User: How can an antibody grip a surface that mixes charged helices, exposed hydrophobic side chains and a glycine loop offering only backbone?

The target is bacterioferritin-associated ferredoxin: MYICICNAIRECELRKAARQFGGGGAESVYAKMGKAPNCGHCLEEADEIVQEEREALFEASSAA

The starting antibody Fv is: VH: EVQLVESGGGLVQPGGSLRLSCAASGFTYGIYSTHWVRQAPGKGLEWVAYINTNLGEIYYADSVKGRFTISADTSKNTAYLQMNSLRAEDTAVYYCARAPDVSPRYRAYTNLFVYWGQGTLVTVSS VL: DIQMTQSPSSLSASVGDRVTITCRASQSISNFLAWYQQKPGKAPKLLIYSASRLLSGVPSRFSGSRSGTDFTLTISSLQPEDFATYYCQQDYSDLPTFGQGTKVEIK

Predicted complex (target, then binder):
């Protein structure tokens, strides 16, 4: 399923990139993927996905 | 126990140079990502620089671009901040800070500063 | 650059008071906001991440909330040990930025 049609980004690709690159929100992750948000419609949903991956990794790290 | 220890601060004249070190210990994974954050006397926190050795990423605040260089030696678990062309406004306590200690496969992926050193004072004065 | 505007710059309150500190981002940053506490002579300490999530070990009297680009740190019943300066910080961009800080003084 595509999360960003303008950049041809699938949700699984975004989740992988969020885990791999670390750091900021969807704009930052897109930049590290070599993409840029053209329409802006996808950023809100993409930010939610990035936040989910980030929190999952942080919670797993602190559970130990 | 996780620790970050800064060193290398001191008094220097304007135009001079200093090299700060941030030695890490107690982390499960090596020093992959490190931030420098500074605080001028009586002032707030200012982010300065970031390095991620695993991704090859380096970022600088505009105020220090071209004058400061961040680097790391992962074999020594130590990050460095080389400060050149120092100015009076660079006077501050310099902290190193780090995100949660996660596997390199997942990468340190946040600018959340969970671990902080005690800070090292840099004074730039004639 | 994403600017974080904190208010007030300082406040004085009595033990037991409800204290509210506000931070406004210059653009949308989703929930990518942290709150730090710094006591004199010490390094900052992370209290809240993702706008409202308390770090383990942080007293439950601390809470965070978001409304659009406005973020609030609340201390429900101020304690003497809460004398400190509080900073918000966005971690949305690769260039993290802090608010200018709010000094909380106990009467």
């Amino acid at each position: 399923m595509y999360i960003c049609i303008c950049n041809a980004i699938r949700e699984c690709e975004l989740r992988k990139a969020a885990r791999q690159f670390g750091g900021g929100g969807a704009e930052s992750v897109y930049a590290k993927m070599g993409k840029a948000p053209n329409c802006g419609h996808c950023l809100e949903e993409a930010d939610e996905i990035v936040q989910e991956e980030r929190e999952a990794l942080f919670e797993a790290s602190s559970a130990a | 126990e996780v620790q970050l220890v800064e060193s290398g601060g001191g008094l220097v004249q304007p135009g001079g140079s200093l090299r700060l070190s941030c030695a890490a210990s107690g982390f499960t994974y090596g020093i992959y990502s490190t931030h420098w954050v500074r605080q001028a006397p009586g002032k707030g926190l200012e982010w300065v620089a970031y390095i991620n050795t695993n991704l090859g990423e380096i970022y600088y605040a505009d105020s220090v671009k071209g004058r400061f260089t961040i680097s790391a030696d992962t074999s020594k678990n130590t990050a460095y901040l080389q400060m050149n062309s120092l100015r009076a406004e660079d006077t501050a306590v310099y902290y190193c800070a780090r995100a949660p200690d996660v596997s390199p496969r997942y990468r340190a992926y946040t600018n959340l500063f969970v671990y902080w050193g005690q800070g090292t004072l840099v004074t730039v004065s004639s | 650059d994403i600017q974080m505007t904190q208010s007030p710059s300082s406040l004085s309150a009595s033990v037991g008071d409800r204290v509210t500190i506000t931070c406004r981002a210059s653009q949308s940053i989703s929930n990518f906001l942290a709150w730090y506490q710094q006591k004199p002579g010490k390094a900052p300490k992370l209290l809240i991440y993702s706008a409202s999530r308390l770090l383990s070990g942080v007293p439950s009297r601390f809470s965070g909330s978001r409304s659009g680009t406005d973020f609030t740190l609340t201390i429900s019943s101020l304690q003497p040990e809460d004398f400190a300066t509080y900073y918000c910080q966005q971690d949305y961009s690769d260039l993290p930025t802090f608010g200018q800080g709010t000094k909380v003084e106990i009467k």

Advisor: Charges need partners, hydrophobic groups need cover, and backbone needs hydrogen bonds. All structures and binding effects here are computed, not measured. Numbering is sequential along each chain, and each mutant is compared with the working design, the best so far.

User: What do heavy Y109K and light S93I do together?

Advisor: The modelled interaction gets weaker. Heavy Tyr109, in CDR-H3, lies against target Arg54 and Leu57, while light Ser93 only grazes Gly24. Lysine beside arginine may be unfavorable, but the mutant has no reliable pose and the changes cannot be separated.

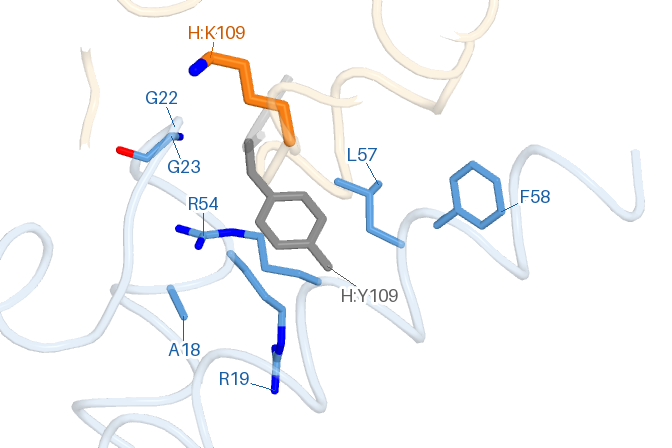
Heavy Y109K near target Arg54, Leu57 and Phe58, with the old side chain gray, the new one orange and target residues blue. Each close-up shows one of several predicted models, with close polar atoms joined by dashes; the description keeps to bonds found in a majority of the models.

User: What about heavy L55I with heavy T110A?

Advisor: The modelled interaction is essentially unchanged. Isoleucine gives up heavy Leu55's contact with target Phe21, and alanine, like threonine, only brushes the glycine loop. Heavy Tyr109 picks up target Glu55. Neither change is kept.

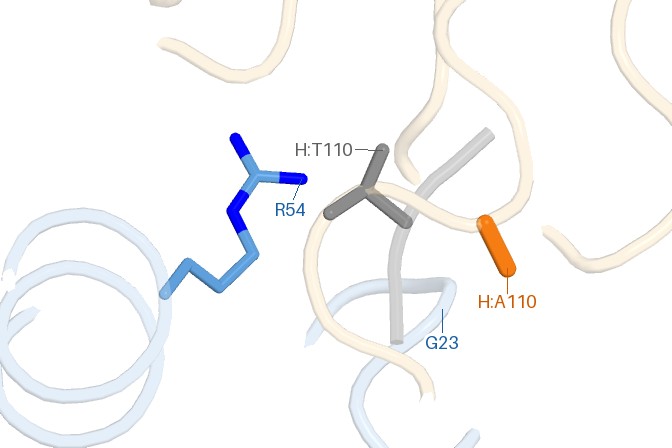
Heavy T110A with target Gly23 and Arg54.

User: And light F32V?

Advisor: The modelled interaction gets much weaker. Light Phe32, in CDR-L1, spans target Gly24, Gly25, Val50, Gln51 and Arg54. Valine probably cannot bridge loop and helix as the flat ring does, and no dependable pose emerges.

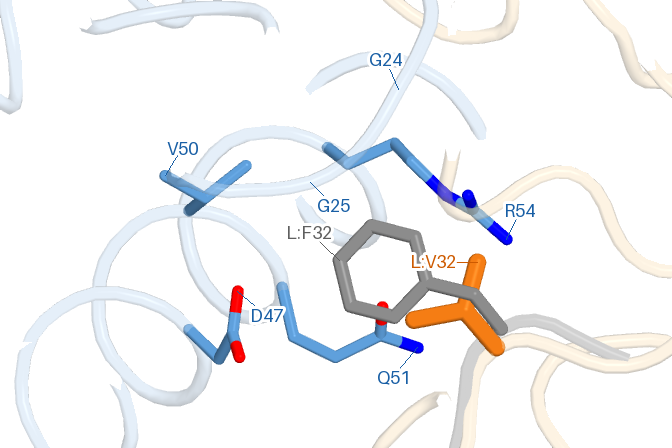
Light F32V laid onto the earlier pose, near target Gly24, Gly25, Val50 and Gln51.

User: Suppose light F32R comes with light Y49I?

Advisor: The modelled interaction weakens sharply. Arginine replaces a ring lying near target Arg54, and isoleucine removes the framework tyrosine resting on target Phe58. Either could hurt, and the pose is too uncertain to say which.

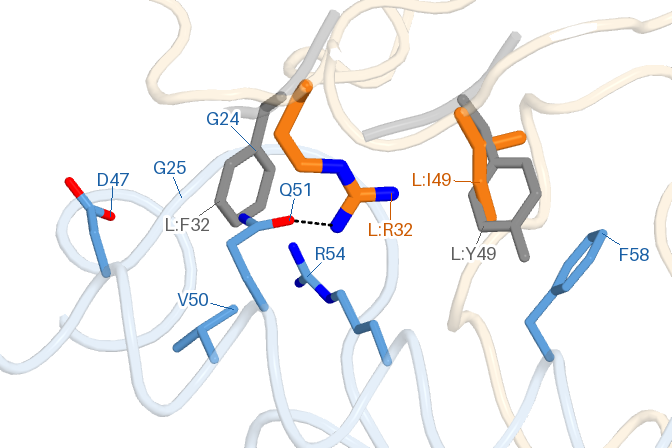
Light F32R and Y49I with target Gly24, Gly25, Arg54 and Phe58.

User: How about heavy V102W plus light F32W?

Advisor: This pair makes the modelled interaction far weaker. Heavy Val102 just reaches target Leu57 and Ser61, whereas light Phe32 is closely surrounded. Either tryptophan might crowd the interface, but no trustworthy pose shows it.

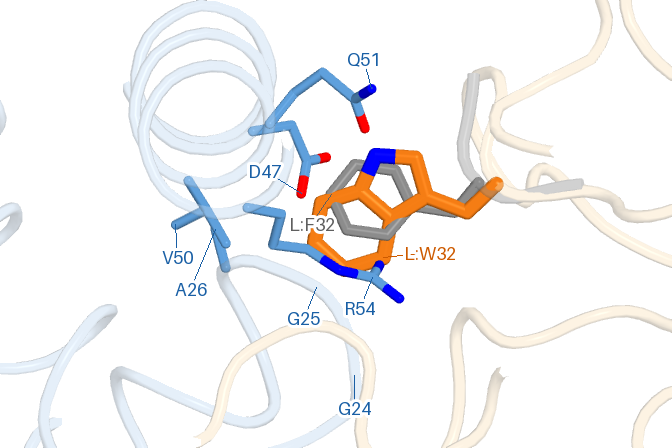
Light F32W among target Gly24, Gly25, Val50 and Gln51.

User: What happens with heavy Y32D?

Advisor: The modelled interaction gets stronger, and this becomes the working design. Neither residue at this CDR-H1 position steadily touches the target, so the effect is presumably indirect. Heavy Arg107 gains a backbone-to-backbone hydrogen bond with target Arg19, and the backbone of light Asn31 bonds to target Gln51 as light Ser50 lets go of it.

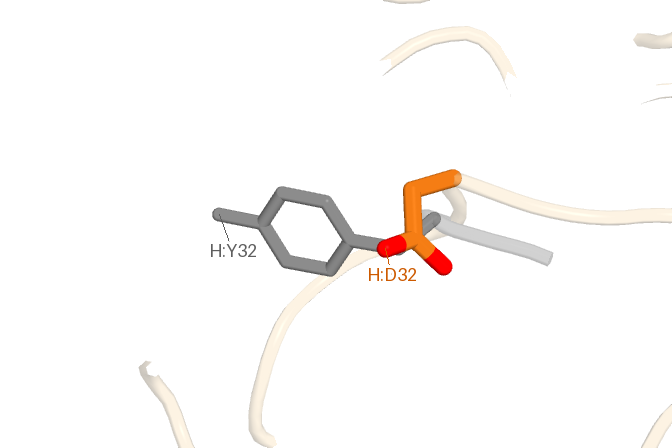
Heavy Y32D, with no target residue close enough to draw.

User: And light R53F?

Advisor: The modelled interaction becomes much weaker. Light Arg53, in CDR-L2, forms a salt bridge with target Glu55. Phenylalanine cannot pair with that acid, which probably explains why no convincing pose remains.

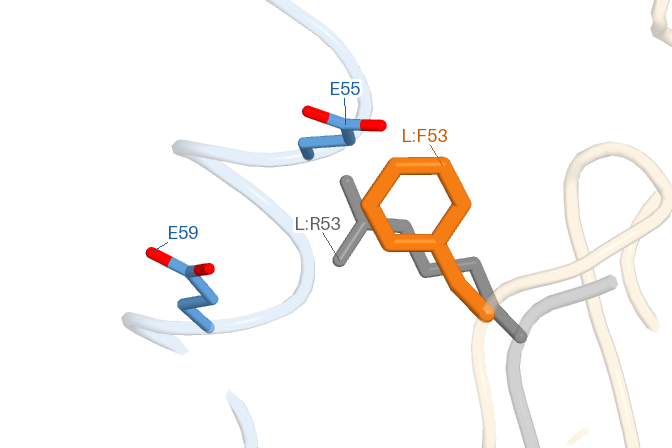
Light R53F beside target Glu55 and Glu59.

User: What does light F32W do alone?

Advisor: It leaves the modelled interaction far weaker. Phenylalanine now fits against target Gly24, Gly25, Asp47, Val50 and Gln51, while tryptophan yields no reliable pose. With valine also losing, the site seems to need this ring's particular size and shape.

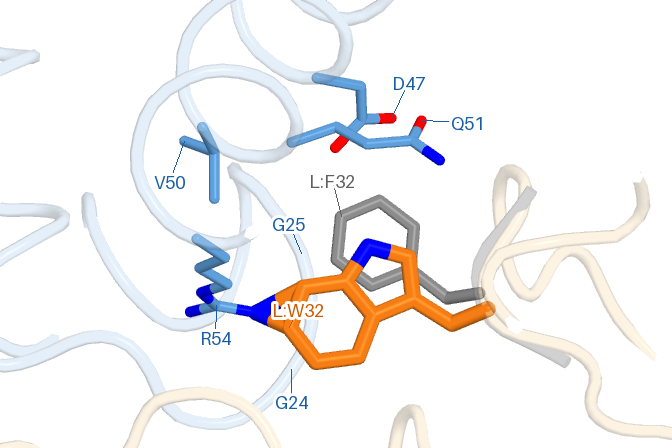
Light F32W with target Gly24, Gly25, Asp47, Val50 and Gln51.

User: What about heavy Y59Q?

Advisor: The modelled interaction gets much weaker. Heavy Tyr59, in CDR-H2, only skims target Lys32, and glutamine makes no lasting contact. So small a contact does not explain so large a loss.

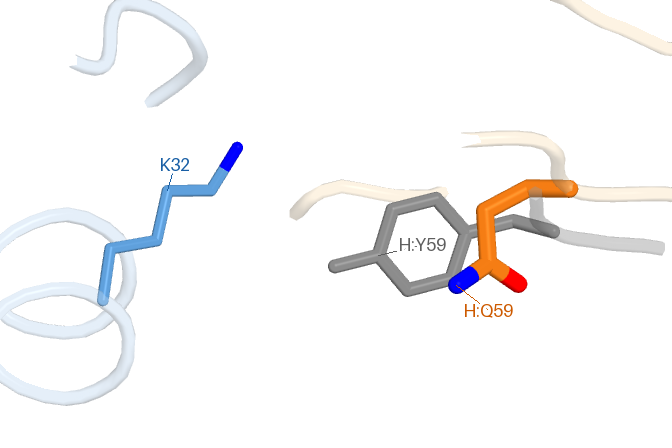
Heavy Y59Q near target Lys32.

User: How do heavy P100H and heavy T110P fare?

Advisor: Together they weaken the modelled interaction greatly. Histidine keeps proline's contact with target Phe58 and adds a hydrogen bond to Ser61. Heavy Thr110, however, now hydrogen-bonds to the backbone of target Gly22 and Gly23. Proline, lacking both an amide hydrogen and a hydroxyl, only rests against them. The contacts with target Phe21 and the Arg19 backbone also go. Lost backbone bonding is a plausible cause, though neither change is isolated.

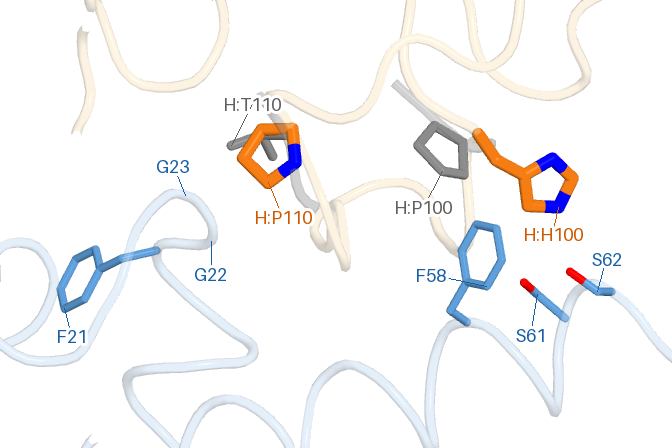
Heavy T110P and P100H with target Gly22, Gly23, Phe58 and Ser61.

User: And heavy T110L?

Advisor: The modelled interaction weakens. Leucine abandons threonine's bonds to the glycine loop and lies against target Arg54 and Phe58 instead. Since alanine was tolerated in an earlier pair, bulk may matter as much as the missing hydroxyl.

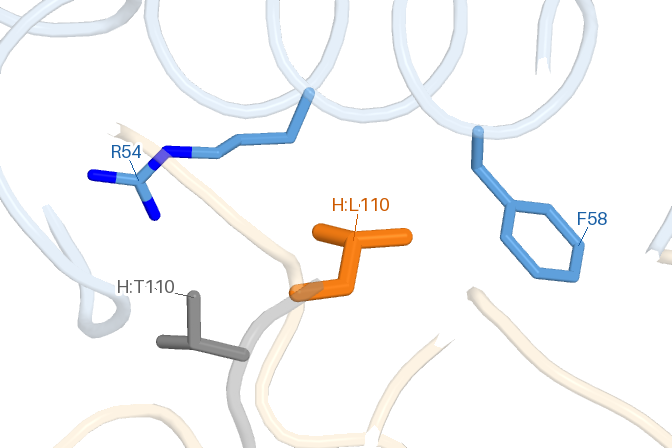
Heavy T110L near target Arg54 and Phe58, with the old binder laid onto the new pose.

User: What comes of heavy R107Y with light N31S?

Advisor: A stronger modelled interaction, and both changes enter the working design. Heavy Tyr107 retains the backbone bond to target Arg19, and heavy Ala108 gains contact with Phe58. Light Ser31 only grazes target Gln51, losing asparagine's backbone bond. Removing a positive charge near Arg19 may help, but neither change can claim the credit.

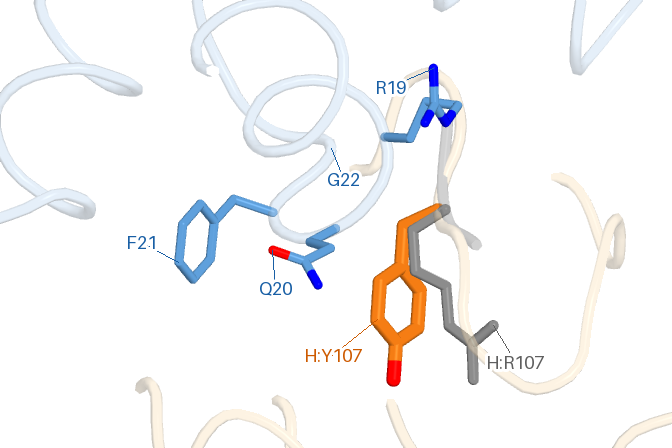
Heavy R107Y beside target Arg19, Gln20, Phe21 and Gly22.

User: What about light S31I and light D91N?

Advisor: The modelled interaction gets weaker. Isoleucine presses against target Gln51, while asparagine, like aspartate, now only brushes the glycine loop. Heavy Tyr109 loses its backbone bond to target Gly22 and its contact with Glu55. A branched hydrophobic group may suit polar Gln51 poorly, though this pair cannot establish that.

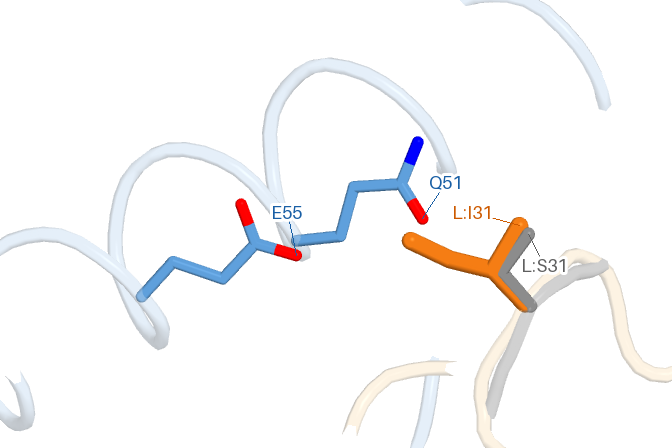
Light S31I with target Gln51 and Glu55.

User: And light D91N with heavy R105N?

Advisor: The modelled interaction strengthens, so both join the working design. Heavy position 105 shifts from grazing target Gln20 to grazing Arg19, and light Asn91 stays at the glycine loop's edge. CDR-H3 trades contacts: Tyr107 meets target Gly22, the Ala108 backbone bonds to Arg54, and Tyr109 bonds to Gln51. Heavy Tyr109 and Thr110 give up backbone bonds to Gly22. The gain appears indirect and belongs to the pair.

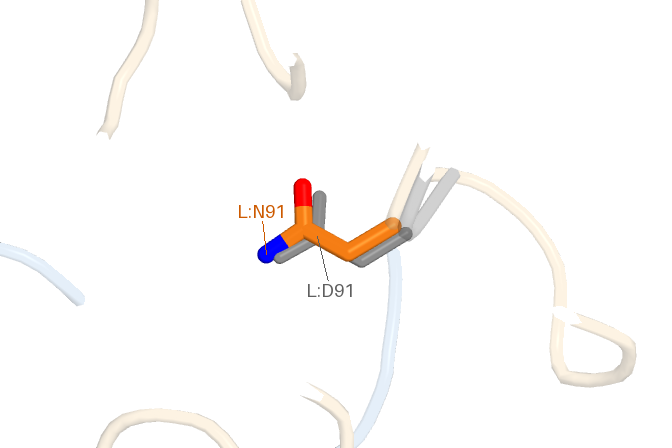
Light D91N, with no target residue near enough to show.

User: How about heavy Y109L with light F32T?

Advisor: The modelled interaction is far weaker. Both rings that meet target Gln51 are gone, along with tyrosine's hydrogen bond to it. The smaller replacements probably leave gaps, but the pose is unreliable.

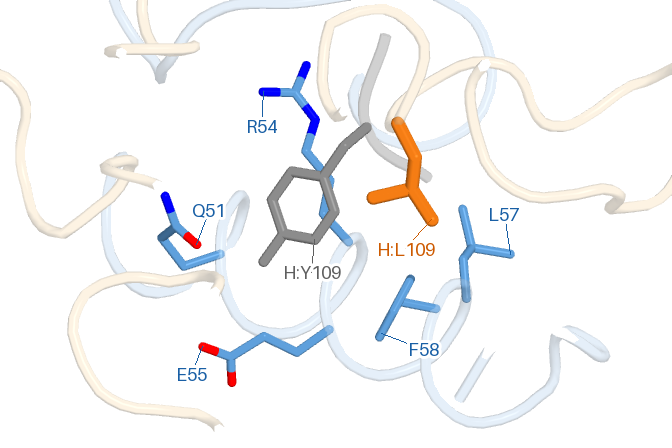
Heavy Y109L near target Gln51, Arg54 and Phe58.

User: And heavy Y109L by itself?

Advisor: It too makes the modelled interaction much weaker. Leucine touches target Arg54, Leu57 and Phe58 but cannot hydrogen-bond to Gln51. Its neighbors shift, with heavy Tyr107 leaving target Gly22 and heavy Ala108 leaving Leu57 and Phe58. Hydrophobic contact alone seems unable to replace tyrosine's ring and hydroxyl.

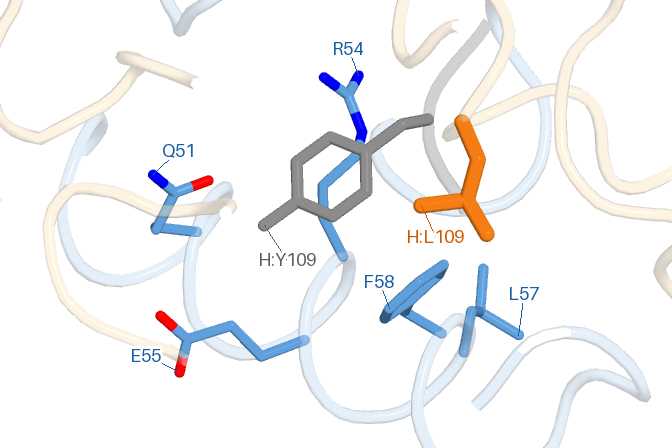
Heavy Y109L with target Gln51, Arg54, Leu57 and Phe58.

User: What if light S31N and light N91D restore the original residues?

Advisor: The modelled interaction gets weaker, so both are dropped. Light Ser31 now bonds to target Gln51 through backbone and side chain, and asparagine keeps only the backbone bond. Light Asp91 barely reaches the glycine loop. Heavy Thr110 regains bonding to target Gly22, but light Tyr49 loses Glu59 and light Tyr92 loses Glu27. Serine's hydroxyl may matter, although it is not tested alone.

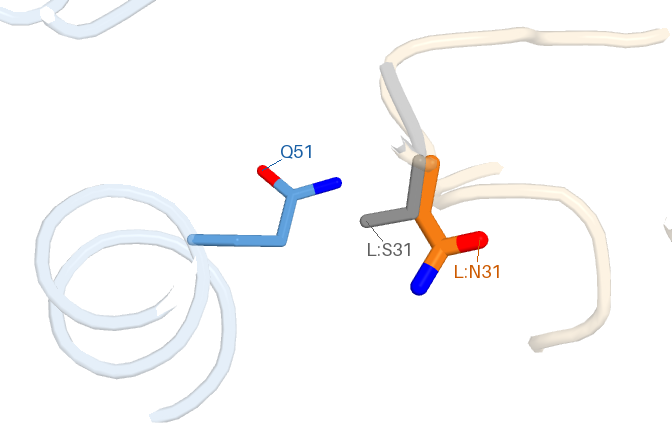
Light S31N beside target Gln51.

User: Which design is best overall?

Advisor: The one carrying heavy Y32D, R105N and R107Y with light N31S and D91N. Its modelled interaction is much stronger than the starting design's, and its predicted interface is confident.

Its sequence is: VH: EVQLVESGGGLVQPGGSLRLSCAASGFTYGIDSTHWVRQAPGKGLEWVAYINTNLGEIYYADSVKGRFTISADTSKNTAYLQMNSLRAEDTAVYYCARAPDVSPNYYAYTNLFVYWGQGTLVTVSS VL: DIQMTQSPSSLSASVGDRVTITCRASQSISSFLAWYQQKPGKAPKLLIYSASRLLSGVPSRFSGSRSGTDFTLTISSLQPEDFATYYCQQNYSDLPTFGQGTKVEIK

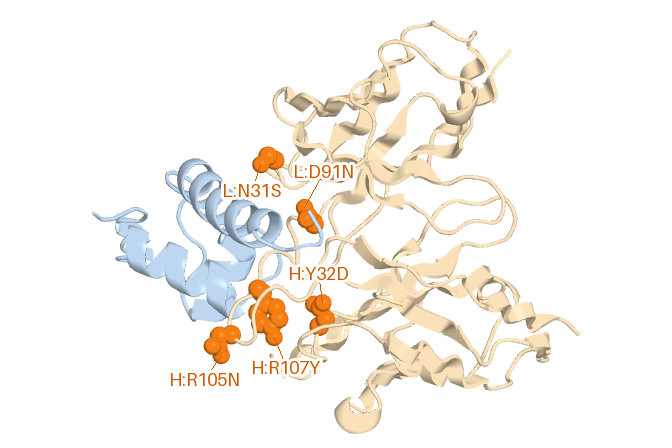
The whole final complex, with the target pale blue, the binder pale orange and side chains that differ from the start as orange spheres.

User: So what does this target want from a binder?

Advisor: The predictions favor phenylalanine at light 32, between the target's glycine loop and helix, and tyrosine at heavy 109, covering target Arg54 and Phe58 while bonding to Gln51. They favor arginine at light 53 against target Glu55 and Glu59, a small residue such as threonine at heavy 110, and, less certainly, serine at light 31. Heavy Pro100, Ala108, Leu112 and Val114 and light Tyr49 and Leu55 surround target Phe58, while heavy Glu57 and light Asp94 pair with target Lys32, though none of these is tested alone.

They disfavor shrinking or enlarging light Phe32, making heavy 109 aliphatic, putting a hydrophobic ring at light 53, or adding bulk at heavy 110. Positions with little or no contact also count: aspartate is favored over tyrosine at heavy 32, and tyrosine over glutamine at heavy 59.